Interviewer: The target is a helix-turn-helix domain-containing protein from Gammaproteobacteria: MKHINSLSTTVSHLPGPQRLIRICEMLDLLNCSRTTLYRWVISGEFPAPKKRAGRTMGWTVTQYQQWLDNCC

The starting antibody Fv, numbered sequentially along each chain, is: VH: EVQLVQSGAEVKKPGESLKISCKGSGYNFTNSYIAWVRQMPGKGLEWMGMIAPRTSIIRYSPSFQGQVTISADKSITTAYLQWSSLKASDTAMYYCARLDADSDDYKIYWGQGTLVTVSS VL: DIVMTQTPLSSPVTLGQPASISCRSSQSLSNEYVKNDLSWLQQRPGQPPRLLIYKGSNRASGVPDRFSGSGAGTDFTLKISRVEAEDVGVYYCMQLASLPWTFGGGTKVEIK

Predicted complex (target, then binder):
């Protein structure tokens, strides 16, 4: 439920700042383990998250949508 | 049971091309990372790179980028390592190794190795 | 690249006595995703590598409990509580925390 329509309608058509999808939320969206998400990121199969001062902040909705478009 | 069976030993001359194979069974090939590891005679292990067969995305070690080509054929569950022009310094044992892509399973399964000898 | 430093280079041991192998990484092998992403491999003479330990301390299936891994962050240890003749070989640590994956230089365990 949590990403249906509101993400697609509000954010996917606009470049610029977007809310970040945090690791825990991304695990929910992908239905995968934390280790699996990490393997996907380091292999290049999933986009690298945004970082600030070396800390993982999360992914933009654009990053997630681009990944969905390519795998689906 | 997970098995990785590599192609047989090769004796080559410098400048020749070569493609060696790693055929997997007993696991979901598309749910894997297949890595290649070099072991030069009397030396340690060196990660060369890997392929994710599901996506065909390849990651190379910087030391091997541009030196070899990694590929896979999902239809026959086989990964490949190939050289366009071998050098004597390519003489080594080459292993393939498999990791599960979608689980917390960190188990690494190894092929038996392919000895490549390049001499002039 | 994460540099992996193994000590000792050679570990001659009396049969039935313990062996201890150290692996130190140039950076932490833990991050927001995974903890202690360090594996230990055994390579018996003339054989391919075999996984012994993953994530620093977890024994792989079929590995005898005389093998144990410990450590965290940058410092890891493999212990063999009672060395047997079949334990002769070279042991490698391997980090999977970042690409390129890197190995320690190896430790030769031999019976004296």
């Amino acid at each position: 439920m949590k990403h249906i329509n509101s993400l697609s309608t509000t954010v996917s058509h606009l470049p610029g700042p977007q809310r970040l999808i945090r690791i825990c939320e991304m695990l929910d969206l992908l239905n995968c383990s934390r280790t699996t998400l990490y393997r996907w990121v380091i292999s290049g199969e999933f986009p690298a998250p945004k970082k600030r001062a070396g800390r993982t902040m999360g992914w933009t909705v654009t990053q997630y949508q681009q990944w969905l478009d390519n795998c689906c | 049971e997970v098995q990785l069976v590599q192609s047989g030993a090769e004796v080559k001359k410098p400048g020749e091309s070569l493609k060696i194979s790693c055929k997997g069974s007993g696991y979901n090939f598309t749910n894997s990372y297949i890595a290649w590891v070099r072991q030069m005679p009397g030396k340690g292990l060196e990660w060369m790179g890997m392929i994710a067969p599901r996506t065909s995305i390849i990651r190379y070690s910087p030391s091997f980028q541009g030196q070899v080509t990694i590929s896979a054929d999902k239809s026959i569950t086989t990964a490949y390592l190939q050289w366009s022009s071998l050098k004597a310094s390519d003489t080594a044992m080459y292993y393939c190794a498999r990791l599960d892509a979608d689980s917390d399973d960190y188990k690494i399964y190894w092929g038996q190795g392919t000895l490549v000898t390049v001499s002039s | 690249d994460i540099v992996m430093t193994q000590t000792p280079l050679s570990s001659p041991v009396t049969l039935g006595q313990p062996a201890s192998i150290s692996c130190r990484s140039s950076q932490s092998l833990s991050n927001e995703y995974v903890k202690n992403d360090l594996s230990w491999l055994q390579q018996r003479p003339g054989q391919p590598p075999r996984l012994l330990i993953y994530k620093g301390s977890n024994r792989a299936s079929g590995v005898p409990d005389r093998f144990s891994g410990s450590g965290a962050g940058t410092d890891f240890t493999l212990k063999i509580s009672r060395v047997e003749a079949e334990d002769v070989g070279v042991y490698y640590c391997m980090q999977l925390a970042s690409l390129p994956w890197t190995f320690g230089g190896g430790t030769k365990v031999e019976i004296k």

How does it sit?

Designer: The structures and binding outcomes here are predictions, with no measurements behind them. The antibody covers the target's largely helical stretch from Arg34 to Glu45. Heavy Tyr33 in CDR-H1 lies against target Arg39, Ser43 and Glu45, CDR-H2 gathers around that glutamate, and CDR-H3 reaches target Thr35, Thr36 and Arg39. Light Tyr33 in CDR-L1 rests in a hydrophobic patch formed by target Ile23, Leu37, Tyr38 and Trp59. This is our first baseline.

Interviewer: What happens with heavy A101Q and D104L plus light W101E?

Designer: Predicted affinity is about the same, so the baseline stays. In CDR-H3, heavy Gln101 hydrogen-bonds to target Thr36 and Trp40, where alanine made little contact, but heavy Leu104 loses the aspartate's bonds to target Ser33 and Thr35. Light position 101 remains peripheral. Other heavy-chain contacts also go, so gains and losses may cancel.

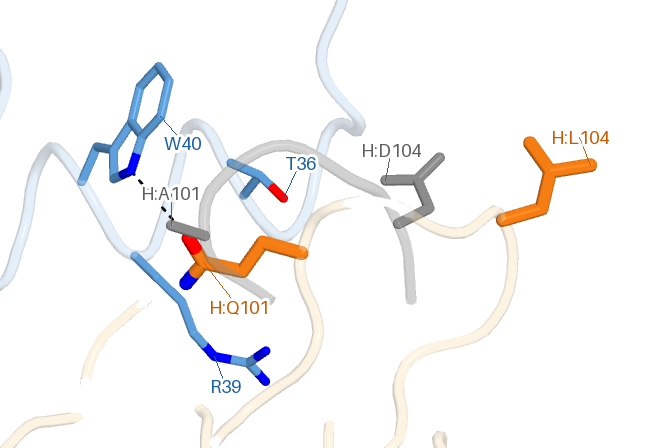
Heavy A101Q and D104L near target Thr36, Arg39 and Trp40, with old side chains gray, new ones orange and target residues blue. Throughout, dashed lines are the polar contacts of just the one model drawn; some don't hold up in repeat predictions, and the text doesn't count them.

Interviewer: How about heavy A52Y and R59T with light E32H?

Designer: That design is expected to be a weaker binder and is set aside. In the baseline, heavy Ala52 sits against target Glu45, while heavy Arg59 and light Glu32 bond to the backbones of target Ile42 and Thr56, respectively. The variant cannot be placed reliably, so its contacts offer no explanation.

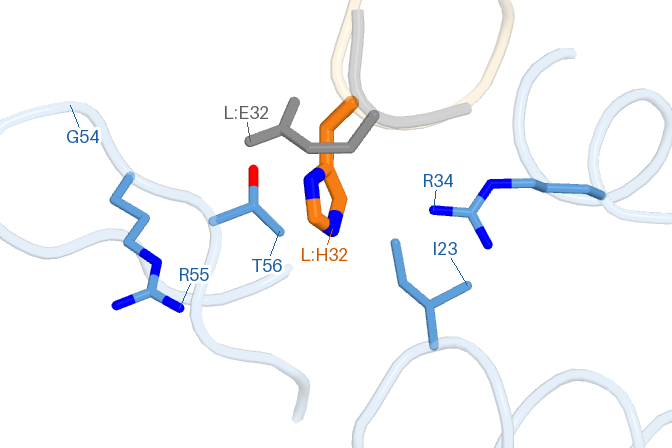
Light E32H with target Arg34, Arg55 and Thr56.

Interviewer: And heavy Y33F with heavy S103M?

Designer: Predicted binding is essentially unchanged, and neither swap is kept. Without its hydroxyl, heavy position 33 loses hydrogen bonds to target Glu45 and the Arg39 backbone, though the ring stays in contact. Heavy Met103 adds a backbone bond to target Thr36, which serine only grazed, and this may compensate.

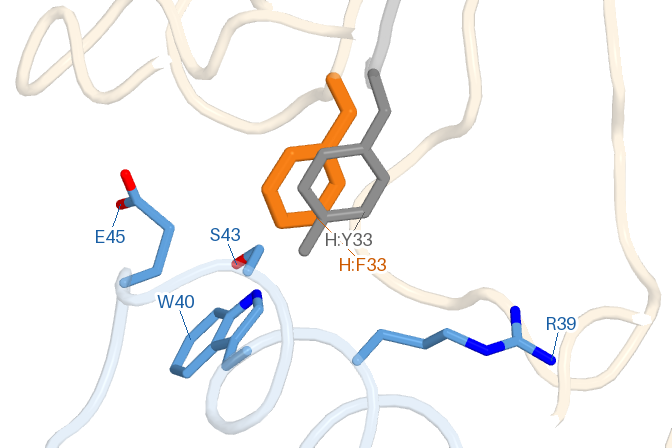
Heavy Y33F among target Arg39, Trp40, Ser43 and Glu45.

Interviewer: What does heavy A101L do alone?

Designer: It is predicted to boost binding, and this design becomes the baseline. Alanine hardly reaches target Arg39, whereas leucine lies against it. Arginine has a hydrocarbon stem beneath its charged tip, and covering that stem plausibly helps. Heavy Tyr33 also gains a hydrogen bond to target Ser43, although CDR-H3 gives up some bonds elsewhere.

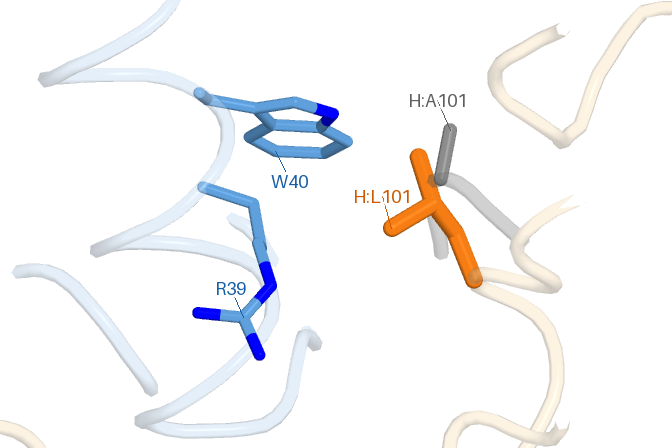
Heavy A101L beside target Arg39 and Trp40.

Interviewer: What about heavy Y33F by itself on this baseline?

Designer: Predicted affinity decreases, so tyrosine stays. The ring still meets target Arg39 and Ser43, but the hydrogen bonds to those residues and to target Glu45 disappear. The earlier design may have tolerated this swap because heavy S103M offset it, or because there was no bond to target Ser43 to lose yet.

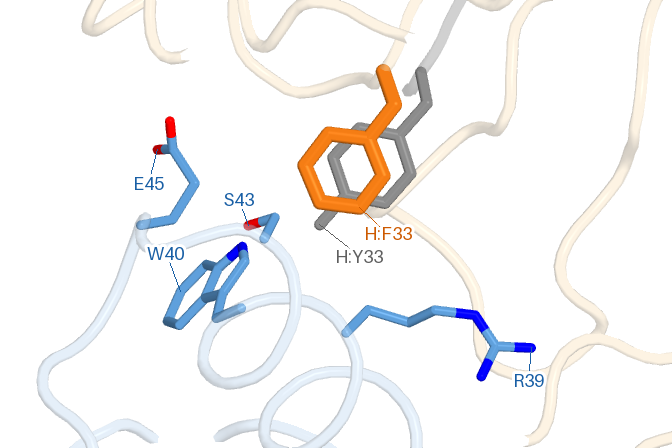
Heavy Y33F facing target Arg39, Ser43 and Glu45.

Interviewer: How do light Y33H and D37N fare?

Designer: They are predicted to impair binding severely and are dropped. No trustworthy pose emerges, so I can only reason from the baseline. There, light Tyr33 occupies the hydrophobic patch and light Asp37 forms a salt bridge with target Arg39. Histidine is smaller and more polar, and asparagine lacks the charge, so either could be responsible.

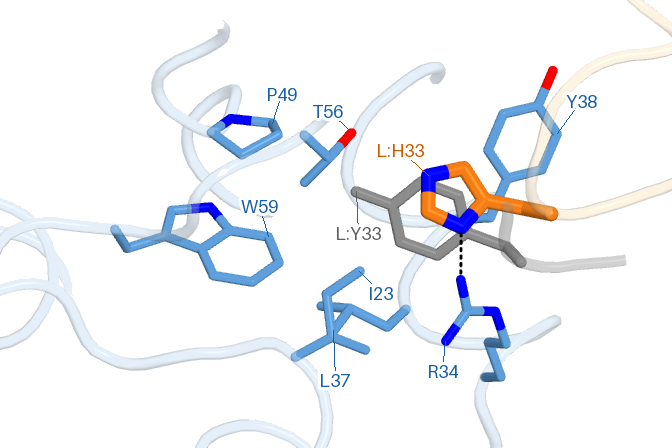
Light Y33H with target Ile23, Leu37, Tyr38 and Trp59.

Interviewer: And light Y33F together with light A97L?

Designer: This design is expected to be a stronger binder, and both swaps carry forward. Light Phe33 keeps the tyrosine's contacts and also reaches target Pro49 and Thr56. In CDR-L3, light Leu97 retains the backbone bond to target Tyr38 and adds side-chain contact with it. Both probably improve the nonpolar fit, but their contributions can't be separated.

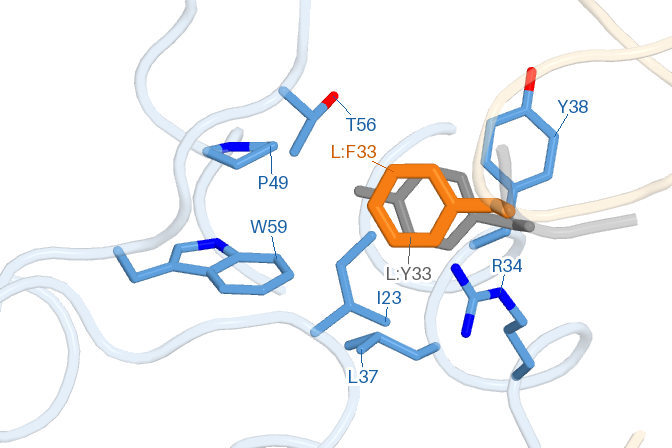
Light Y33F among target Ile23, Leu37, Tyr38, Pro49, Thr56 and Trp59.

Interviewer: What comes of heavy R54F with light V34F and L97V?

Designer: The combination is predicted to diminish binding, so the baseline holds. Heavy Phe54 gives up the salt bridge to target Glu45 and finds no lasting partner. Light Phe34 touches target Tyr38 but no longer Thr35, and the shorter light Val97 keeps only its backbone bond to that tyrosine. Any of these losses could matter.

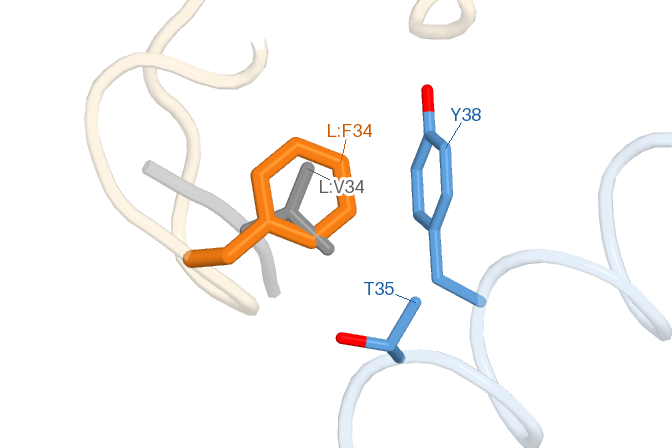
Light V34F beside target Thr35 and Tyr38.

Interviewer: Suppose the swaps are heavy L101Y with light V34I and L96I?

Designer: Predicted affinity stays roughly level, and none is adopted. Heavy Tyr101 extends to target Trp40, light Ile34 keeps valine's partners, and light Ile96 adds side-chain contact with target Arg39. Meanwhile, heavy Arg59 and light Phe33 lose hydrogen bonds, which perhaps offsets the extra contact.

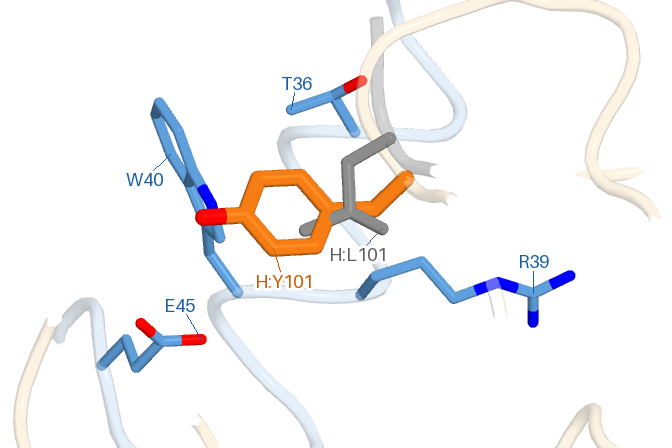
Heavy L101Y near target Thr36, Arg39, Trp40 and Glu45.

Interviewer: What about light F33L alone?

Designer: Predicted affinity decreases sharply, so phenylalanine remains. Leucine still touches target Ile23 and Tyr38 and leans on Arg34, but loses target Leu37, Pro49, Thr56 and Trp59. Since this is the only swap, it suggests that hydrophobicity is not enough: the patch seems to need the reach of a broad, flat ring.

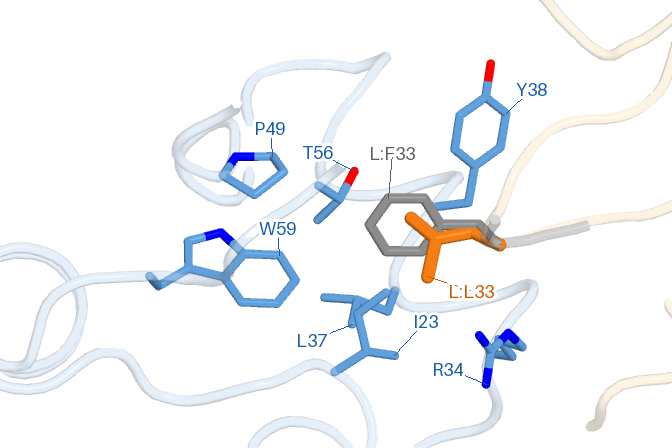
Light F33L with target Ile23, Leu37, Tyr38, Pro49 and Trp59.

Interviewer: How does a design with heavy T55S and D105G plus light E32D compare?

Designer: It is predicted to improve binding and becomes the baseline. Heavy Ser55 preserves the contacts with target Glu45, as light Asp32 does with target Arg34 and Thr56. Heavy Asp105 had no stable partner, whereas glycine makes a backbone bond to target Arg39, which heavy Leu99 and light Leu96 now also touch. Glycine's flexibility may let CDR-H3 settle around the arginine, though no design isolates that swap.

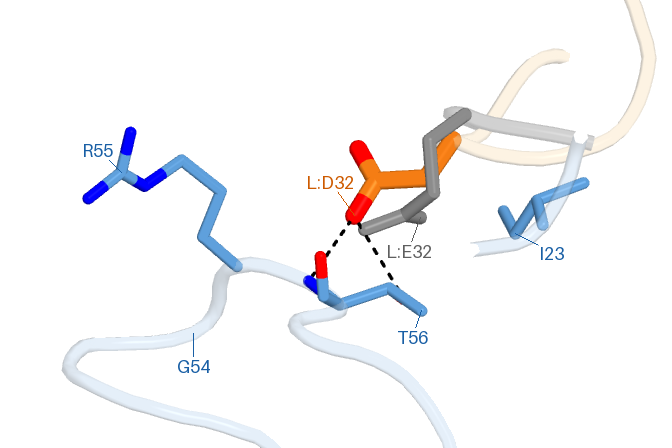
Light E32D near target Ile23, Gly54, Arg55 and Thr56.

Interviewer: What does heavy S55M change?

Designer: Expected binding is much the same, and serine is retained. Methionine rests against target Glu45 without serine's hydrogen bond. That bond appears dispensable, possibly because heavy Tyr33 also bonds to the glutamate.

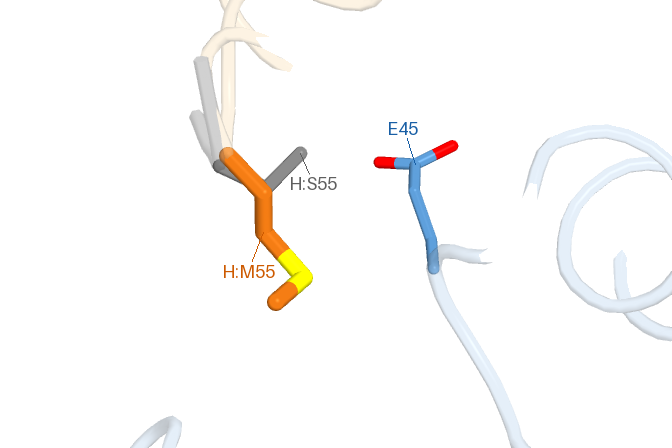
Heavy S55M beside target Glu45.

Interviewer: And heavy S55P with light L97I?

Designer: There is no clear change in predicted affinity, so the baseline stands. Heavy Pro55 likewise touches target Glu45 without the hydrogen bond. Light Ile97 reproduces leucine's backbone bond and side-chain contact with target Tyr38, suggesting that either isomer fits.

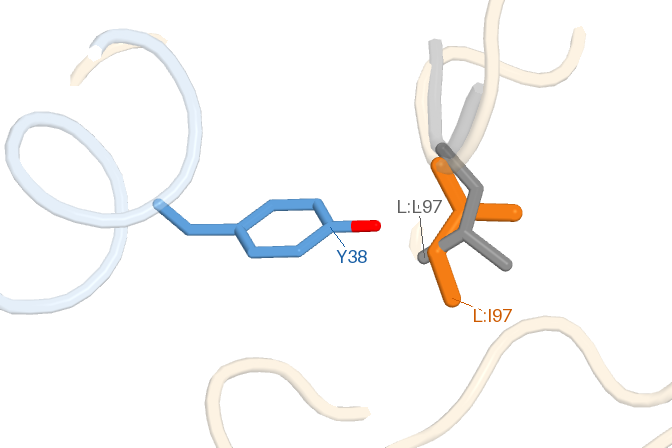
Light L97I beside target Tyr38.

Interviewer: What happens with heavy L101H plus light F33W and L97I?

Designer: This is expected to be a much weaker binder and is not kept. Heavy His101 lies against target Thr36 instead of Arg39. Light Trp33 keeps phenylalanine's partners and adds target Val41, but light Asn31 no longer rests on target Tyr38. Light L97I was tolerated before, so I suspect the polar histidine, the bulky tryptophan or both. The contacts alone don't explain so large a drop.

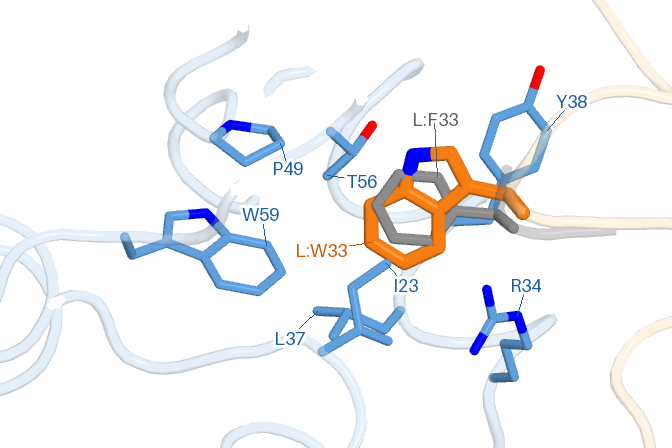
Light F33W among target Ile23, Leu37, Tyr38, Pro49 and Trp59.

Interviewer: How about heavy Y33W with light D32S and D37L?

Designer: Those swaps are predicted to diminish binding greatly, leaving the baseline in place. Heavy Trp33 still bonds to target Glu45, but no longer to Ser43 or the Arg39 backbone. Light Ser32 keeps its hydrogen bonds but fits less closely against target Thr56. Light Leu37 trades the salt bridge with target Arg39 for contact with Tyr38. Both designs that remove this charge fare very poorly, which hints that it matters, though each includes other swaps.

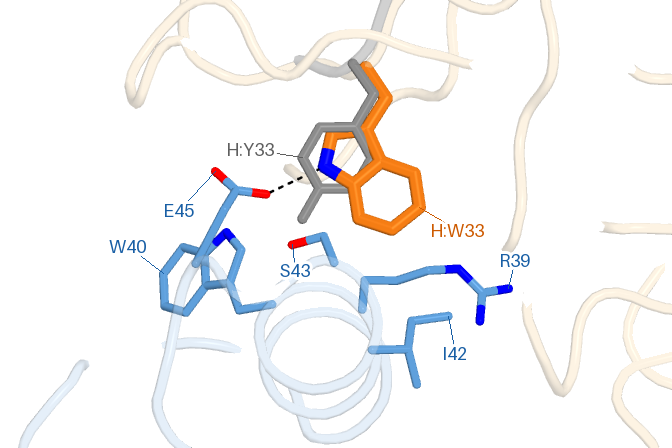
Heavy Y33W with target Arg39, Ile42, Ser43 and Glu45.

Interviewer: Which design is best overall?

Designer: The one carrying heavy T55S, A101L and D105G with light E32D, Y33F and A97L. It is expected to be a far stronger binder than the start, and its interface is modelled with confidence.

Its sequence is: VH: EVQLVQSGAEVKKPGESLKISCKGSGYNFTNSYIAWVRQMPGKGLEWMGMIAPRSSIIRYSPSFQGQVTISADKSITTAYLQWSSLKASDTAMYYCARLDLDSDGYKIYWGQGTLVTVSS VL: DIVMTQTPLSSPVTLGQPASISCRSSQSLSNDFVKNDLSWLQQRPGQPPRLLIYKGSNRASGVPDRFSGSGAGTDFTLKISRVEAEDVGVYYCMQLLSLPWTFGGGTKVEIK

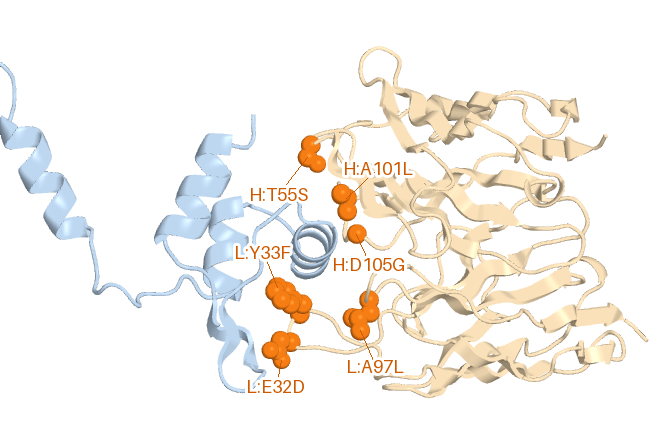
The whole final complex, with the target pale blue, the binder pale orange and side chains that differ from the start as orange spheres.

Interviewer: So what does this target want from a binder?

Designer: The predictions favor phenylalanine at light position 33, spanning the patch around target Ile23, Leu37, Tyr38 and Trp59, with leucine or isoleucine at light 97 against that same tyrosine. Around target Arg39, they favor mixed chemistry: leucine at heavy 101 for nonpolar contact and, less certainly, aspartate at light 37 for charge and glycine at heavy 105 for a backbone bond. Heavy 33 is best served by tyrosine, hydrogen-bonding to target Arg39, Ser43 and Glu45, while heavy 55 accepts varied side chains.

They argue against leucine at light 33 and against removing the heavy Tyr33 hydroxyl by itself. From combined swaps only, they also discourage histidine or tryptophan at light 33, histidine at heavy 101, tryptophan at heavy 33 and an uncharged residue at light 37.